Engineer: The target is a DUF4326 domain-containing protein from Actinomyces, or possibly one domain of it. The site spans helices, strands and loops, and the binder is a 91-residue minibinder.

Target sequence: MSPRRIQRRRTRGWRMPGGAVYVGRPSRWGNPFAVGGEYRVDSEPGAAALLGVPGPGEAVLRPQTRREAAVAYLAWLCWDLVLLPAKTGPVPPLPAIIVGELAGRDLACWCPLDEPCHADVLLAVAAGDPQCAIESLGLSTVVEPEDGVPL

Starting binder: MSEERAEELERRIRELKERIHRYFRLGPGYIRGMARIVLAREGDYPGTSKRYAEYYKRNEKRYSIEEIEEAIEILEEELERLEEMEREARR

This is the structural model for those sequences.
Amino acid sequence: MSPRRIQRRRTRGWRMPGGAVYVGRPSRWGNPFAVGGEYRVDSEPGAAALLGVPGPGEAVLRPQTRREAAVAYLAWLCWDLVLLPAKTGPVPPLPAIIVGELAGRDLACWCPLDEPCHADVLLAVAAGDPQCAIESLGLSTVVEPEDGVPL
Amino acid sequence: MSEERAEELERRIRELKERIHRYFRLGPGYIRGMARIVLAREGDYPGTSKRYAEYYKRNEKRYSIEEIEEAIEILEEELERLEEMEREARR
């Protein structure tokens, strides 16, 4: 009964299951970082190396794989990566809104189920377990506090 | 928003500020990022640089008061769990 990813299909007769939420573009839950796109970004200094995103300082991000796009989404959601220009560009939804609106719901997008997707990040945050999203993207599960604050 | 609601919101943020620095978590990030957006209303940016803090400062008002209140609830719940864990560890 745990919420899961659903692959939205173009096949005749396919319908969105009741209670599921489409999280692809252009929905409010869409990943602004498309494979093959090019984005001006800035990253939180301590987080860039841990997540493999460009930084520190202004940089260009060009995701080459679905994994890279999903990692960029995770970093953006955490406010570890900013999409420039910062004052007018898109901002991530706060995790509280993800929990409030997506908890317990299946999430649909076009990505094949055997590929990484930003929907994996949304599922994990909505479940209150963002560490699961980190692991599903193949990132380190060990993160030391930058300033010594307890985990 | 009524004056009483705004005063209560600011009180909760100030109390959160005093409590969270002992327990601020930098791990998977969504708690950390959410905390910094909320605390930006008090000019506080735990665990990040002055340069990067400008992004929180510029953007915190792009979130509705309702979103901020919901975020505070999650942060308070997390703090309660961490404080309880510390009390249990000291017994």
């Amino acid at each position: 009964m745990s919420p899961r990813r659903i692959q939205r299909r173009r096949t005749r007769g396919w319908r969105m299951p009741g209670g599921a939420v489409y999280v692809g573009r252009p929905s409010r839950w869409g990943n602004p970082f498309a494979v093959g796109g090019e984005y001006r970004v800035d990253s939180e200094p301590g987080a860039a190396a841990l997540l493999g995103v460009p930084g520190p300082g202004e940089a260009v991000l060009r995701p080459q794989t679905r994994r890279e796009a999903a990692v960029a989404y995770l970093a953006w959601l955490c406010w570890d990566l900013v999409l420039l220009p910062a004052k007018t560009g898109p901002v991530p939804p706060l995790p509280a809104i993800i929990v409030g609106e997506l908890a317990g719901r299946d999430l649909a997008c076009w990505c094949p189920l055997d590929e990484p997707c930003h929907a994996d990040v949304l599922l994990a945050v909505a479940a209150g377990d963002p560490q699961c999203a980190i692991e599903s993207l193949g990132l380190s599960t060990v993160v030391e506090p930058e300033d010594g604050v307890p985990l | 928003m009524s004056e009483e609601r705004a005063e209560e919101l600011e009180r909760r943020i100030r109390e959160l500020k005093e409590r969270i620095h002992r327990y601020f978590r930098l791990g998977p990030g969504y708690i950390r990022g959410m905390a910094r957006i909320v605390l930006a209303r008090e000019g506080d940016y735990p665990g990040t640089s002055k340069r990067y803090a400008e992004y929180y400062k510029r953007n915190e008002k792009r979130y509705s008061i309702e979103e901020i209140e919901e975020a505070i609830e999650i942060l308070e719940e997390e703090l309660e769990r961490l404080e309880e864990m510390e009390r249990e560890a000291r017994r």

Analyst: Every structure and outcome here is computed, with no measured affinity behind it. Each variant is ranked against the working design, meaning the best so far.

Engineer: Binder Ile37, in helix 2, rests against target Trp79 and Leu94. After I37Y, how well does it bind?

Analyst: Far less well, the prediction says, and no reliable placement emerges. Tyrosine may be too bulky for this hydrophobic contact.

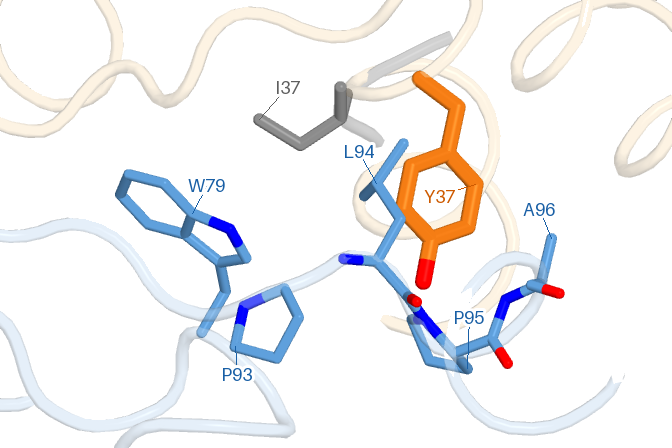
I37Y overlaid on the earlier pose near target Trp79 and Leu94, with the old side chain gray, the new one orange and target residues blue. The close-ups each come from a single predicted structure, whose polar contacts are dashed; the discussion ignores those that don't recur across predictions.

Engineer: Binder Met34, in helix 2, touches target Pro95. Binder Tyr56, in helix 3, lies against target Trp79 and hydrogen-bonds to its backbone. M34Y with Y56V: gain, loss, or wash?

Analyst: A large predicted loss, with the pose uncertain. Valine cannot make that hydrogen bond, and the new tyrosine may crowd the interface, but neither replacement can be singled out.

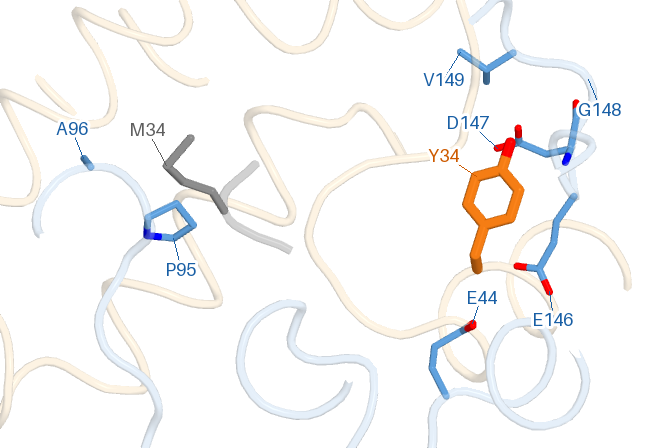
M34Y overlaid on the earlier pose near target Pro95 and Ala96.

Engineer: Binder Arg51, in helix 3, forms a salt bridge with target Asp42. How do you rate R51L?

Analyst: Very harmful, as modelled. Leucine touches target Asp42, Glu58 and Leu84, but the bridge is gone, and binder Tyr55 loses its hydrogen bond to Asp42. Nonpolar contact seems a poor substitute for charge pairing.

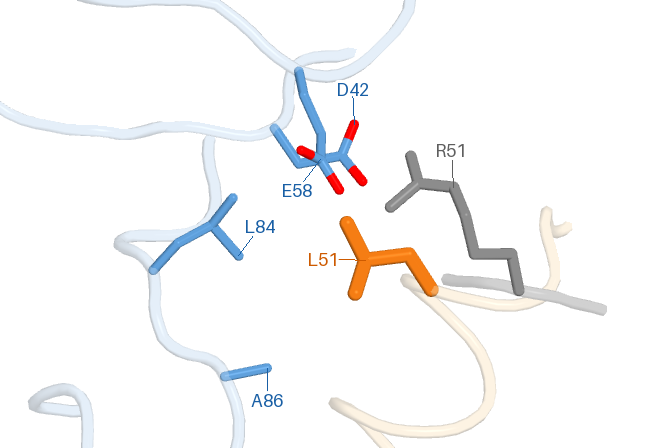
R51L near target Asp42, Glu58 and Leu84, with the old binder overlaid on the new pose.

Engineer: Binder Tyr63, in a loop, nestles among target Trp79, Val91 and Leu94, hydrogen-bonding to Trp79 and the Pro92 backbone. How is binding after Y63F?

Analyst: Predicted to be much weaker, with no dependable pose. Phenylalanine lacks only the hydroxyl, which suggests those hydrogen bonds matter.

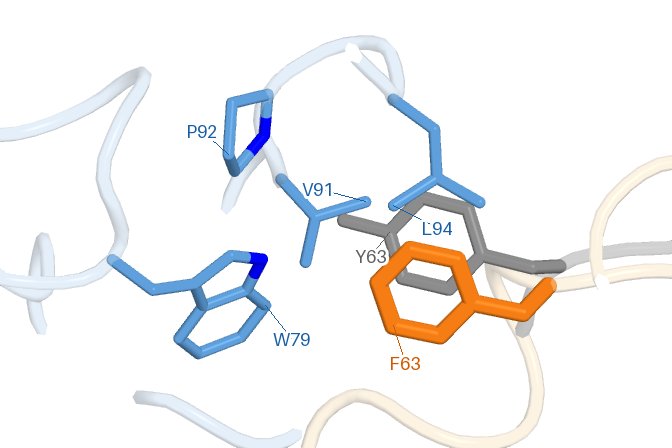
Y63F overlaid on the earlier pose beside target Trp79, Val91, Pro92 and Leu94.

Engineer: Binder Tyr52, in helix 3, contacts target Ser43, Glu44, Asp80 and Val82, and hydrogen-bonds to the backbone of Trp79, Asp80 and Leu81. Is Y52L a gain, loss, or wash?

Analyst: A heavy computed loss, and the binder's position is unclear. Leucine probably falls short because it has neither tyrosine's reach nor its hydroxyl.

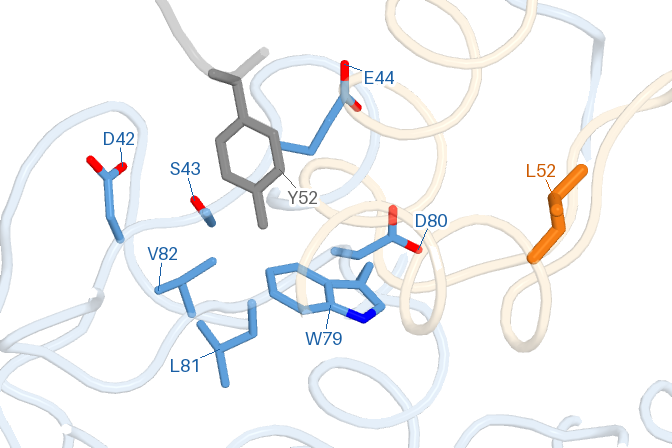
Y52L overlaid on the earlier pose near target Glu44, Asp80 and Val82.

Engineer: Binder Tyr30, in helix 2, leans on target Pro95 and Pro130. Rate Y30P.

Analyst: Beneficial, by prediction, so this becomes the working design. Proline keeps target Pro130 and trades Pro95 for Leu74, Leu77, Cys78 and Val125, while binder Met34 gains target Leu94 and Ala96. Proline often suits the start of a helix, and its compact ring may sit closer to this hydrophobic patch.

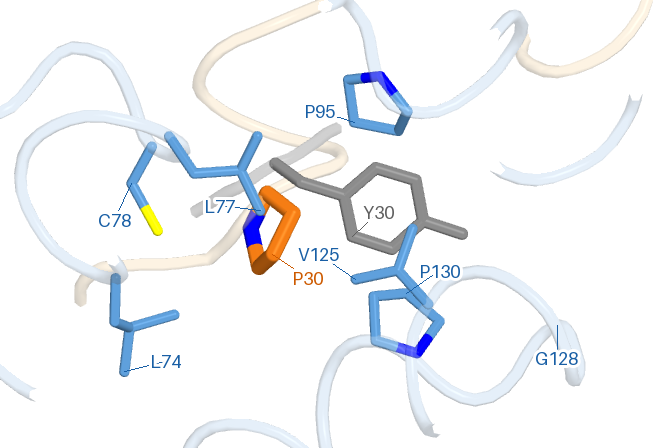
Y30P among target Leu74, Leu77, Cys78, Val125 and Pro130.

Engineer: Binder Tyr52 now also touches target Asp42, and bonds to the backbone of Asp42, Asp80, Leu81 and Val82. How well does this version bind after Y52L?

Analyst: Far less well in the prediction, again without a trustworthy pose. Binder Pro30 apparently cannot make up for the missing tyrosine.

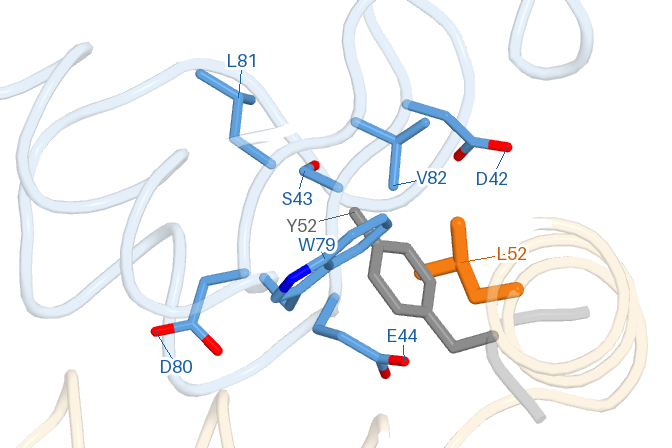
Y52L beside target Asp42, Asp80, Leu81 and Val82.

Engineer: Binder Tyr63 still bonds to target Trp79 and Pro92. Quick check on Y63L: gain, loss, or wash?

Analyst: A large predicted loss, leaving the placement unresolved. As with phenylalanine, hydrophobic character alone seems insufficient.

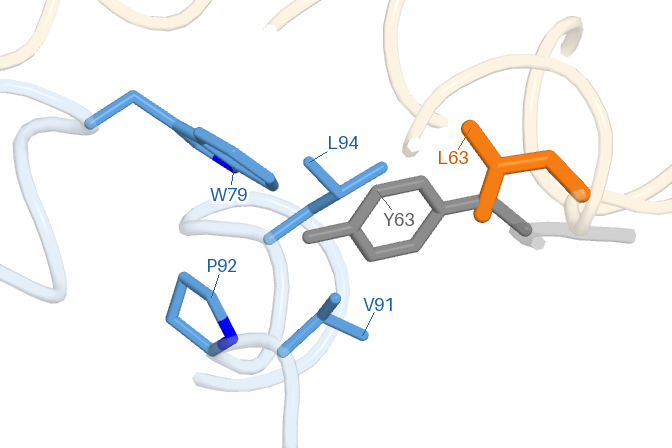
Y63L overlaid on the earlier pose near target Trp79, Pro92 and Leu94.

Engineer: Back to binder Tyr52, with its backbone bonds around target Asp80. How does Y52N rate?

Analyst: Strongly harmful, as computed. Asparagine touches and hydrogen-bonds to target Glu44 alone. It is polar, but like leucine it is probably too short to reach that backbone.

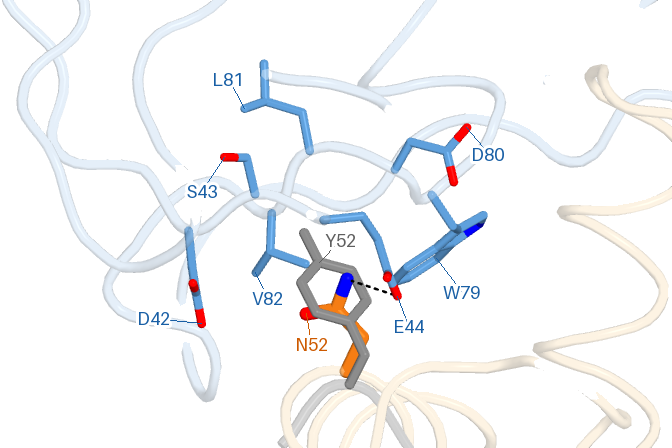
Y52N near target Glu44, Asp80 and Leu81.

Engineer: This round pairs E60A in helix 3 with I68V in helix 4. Binder Glu60 has no lasting target contact, and binder Ile68 only grazes target Leu94. How is binding afterward?

Analyst: Predicted to be better, and both replacements carry forward. Neither new residue keeps in touch with the target. Binder Ile37 picks up target Leu94, while binder Tyr52 lets go of target Asp42. These shifts don't clearly explain the gain, and neither replacement can be credited alone.

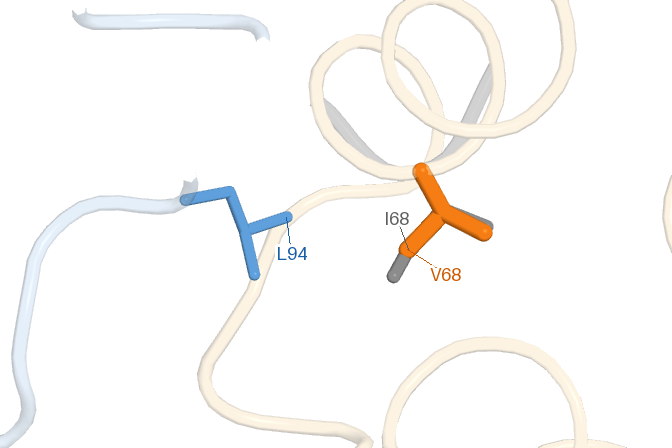
I68V beside target Leu94.

Engineer: Binder Arg51 still pairs with target Asp42. R51S: gain, loss, or wash?

Analyst: A steep modelled loss. Serine merely brushes target Pro45, the binder shifts, and its Ile37, Tyr52 and Tyr55 each lose some contact. Serine and leucine both lack the positive charge, which points to the salt bridge as an anchor.

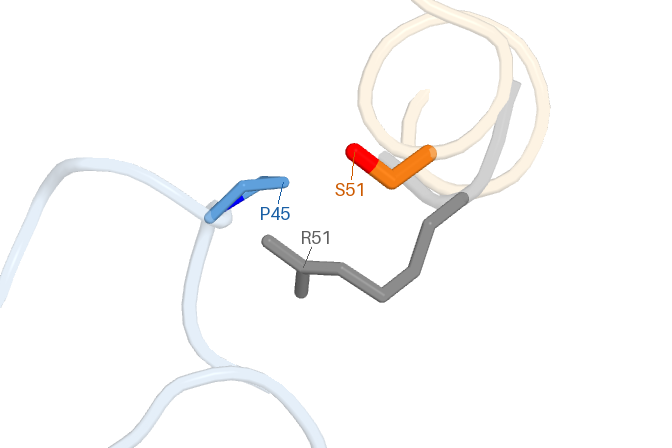
R51S near target Pro45, with the old binder overlaid on the new pose.

Engineer: Binder Asn59, in helix 3, sits against target Trp79 and Val91. Rate N59E.

Analyst: Expected to be very harmful. Glutamate keeps Trp79 but loses Val91, and binder Arg62 loses its bond to the backbone of target Lys87. A negative charge may be costly against this largely nonpolar surface.

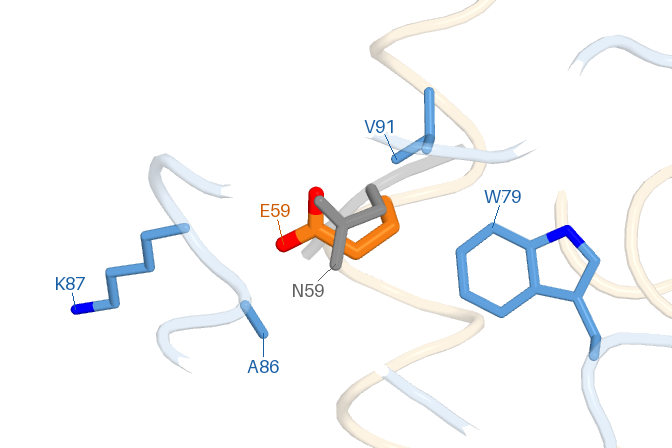
N59E near target Trp79, Lys87 and Val91.

Engineer: Binder Glu8, in helix 1, has no regular target partner. Binder Tyr55, in helix 3, hydrogen-bonds to target Asp42 and also touches Val82, Leu84 and Ala86. How well does it bind after E8R and Y55K?

Analyst: Much less well, by prediction. Binder Arg8 stays uninvolved, while Lys55 forms salt bridges with target Asp42 and Glu58 but loses Val82. Ring packing may be worth more than those bridges, though an effect of E8R cannot be excluded.

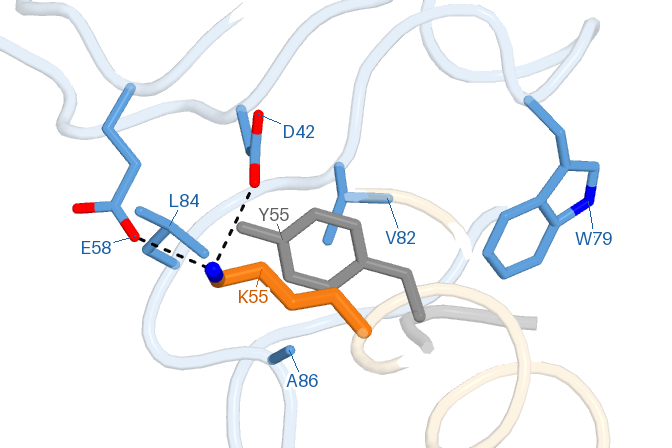
Y55K among target Asp42, Glu58, Val82 and Leu84.

Engineer: Binder Gly27, in a loop, makes no consistent target contact. Is G27M a gain, loss, or wash?

Analyst: A predicted gain, and it joins the working design. Methionine makes no consistent contact either, but neighbouring Pro28 moves from target Leu50 to Pro130. Replacing flexible glycine may steady the loop, though the contacts don't establish that.

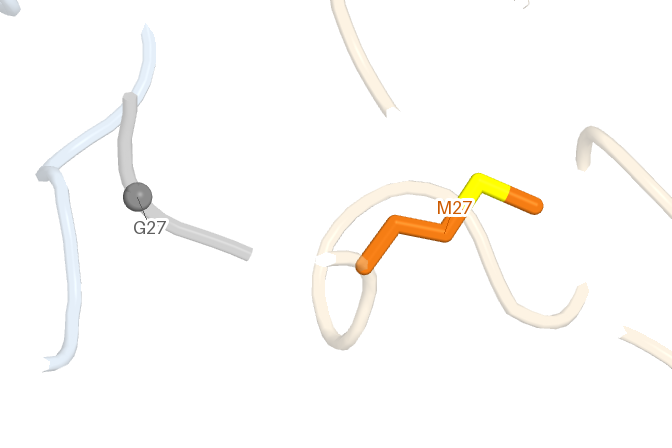
G27M with the old binder overlaid on the new pose and no target residue near enough to draw.

Engineer: Binder Tyr63 retains its contacts with target Trp79, Val91, Pro92 and Leu94. What is your rating for Y63I?

Analyst: Severely harmful in the prediction. Isoleucine holds only Leu94, and binder Arg36 and Thr48 lose their polar links to target Glu44. Every replacement tried here removes the hydroxyl, the likely common cause.

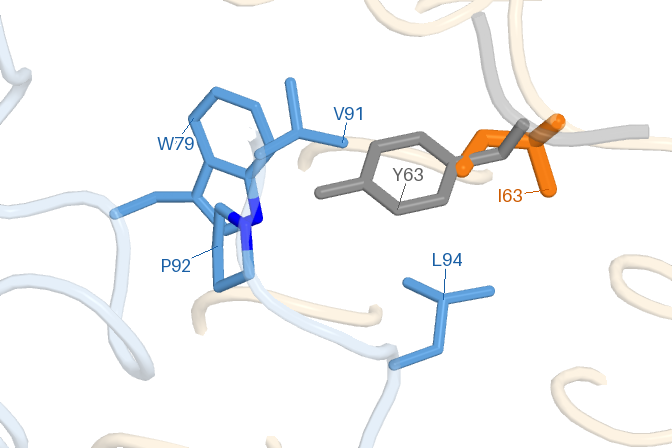
Y63I beside target Trp79, Val91, Pro92 and Leu94.

Engineer: Which design ranks highest overall?

Analyst: The one carrying G27M, Y30P, E60A and I68V. It ranks far above the start, and its interface is predicted with confidence.

Final binder: MSEERAEELERRIRELKERIHRYFRLMPGPIRGMARIVLAREGDYPGTSKRYAEYYKRNAKRYSIEEVEEAIEILEEELERLEEMEREARR

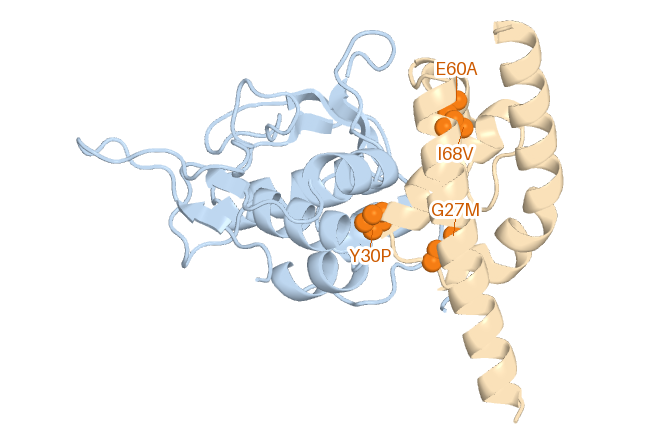
The whole final complex, with the target pale blue, the binder pale orange and side chains that differ from the start as orange spheres.

Engineer: What does this target want from a binder?

Analyst: The predictions favor tyrosines that both pack and hydrogen-bond around target Trp79, most clearly at binder positions 52 and 63. Binder Tyr55 and Tyr56 look similar, but their evidence comes from paired replacements. Binder Arg51 supplies the charge opposite target Asp42, and binder Arg62, never varied, bonds to a target loop's backbone.

They also favor compact proline at binder position 30 against target Cys78, Val125 and Pro130, isoleucine at 37 and neutral asparagine at 59. Away from direct contact, they prefer binder Met27, and Ala60 together with Val68. On this evidence, avoid shortening the key tyrosines or removing their hydroxyls, neutralizing position 51, or putting a bulky ring at 37 or an acid at 59.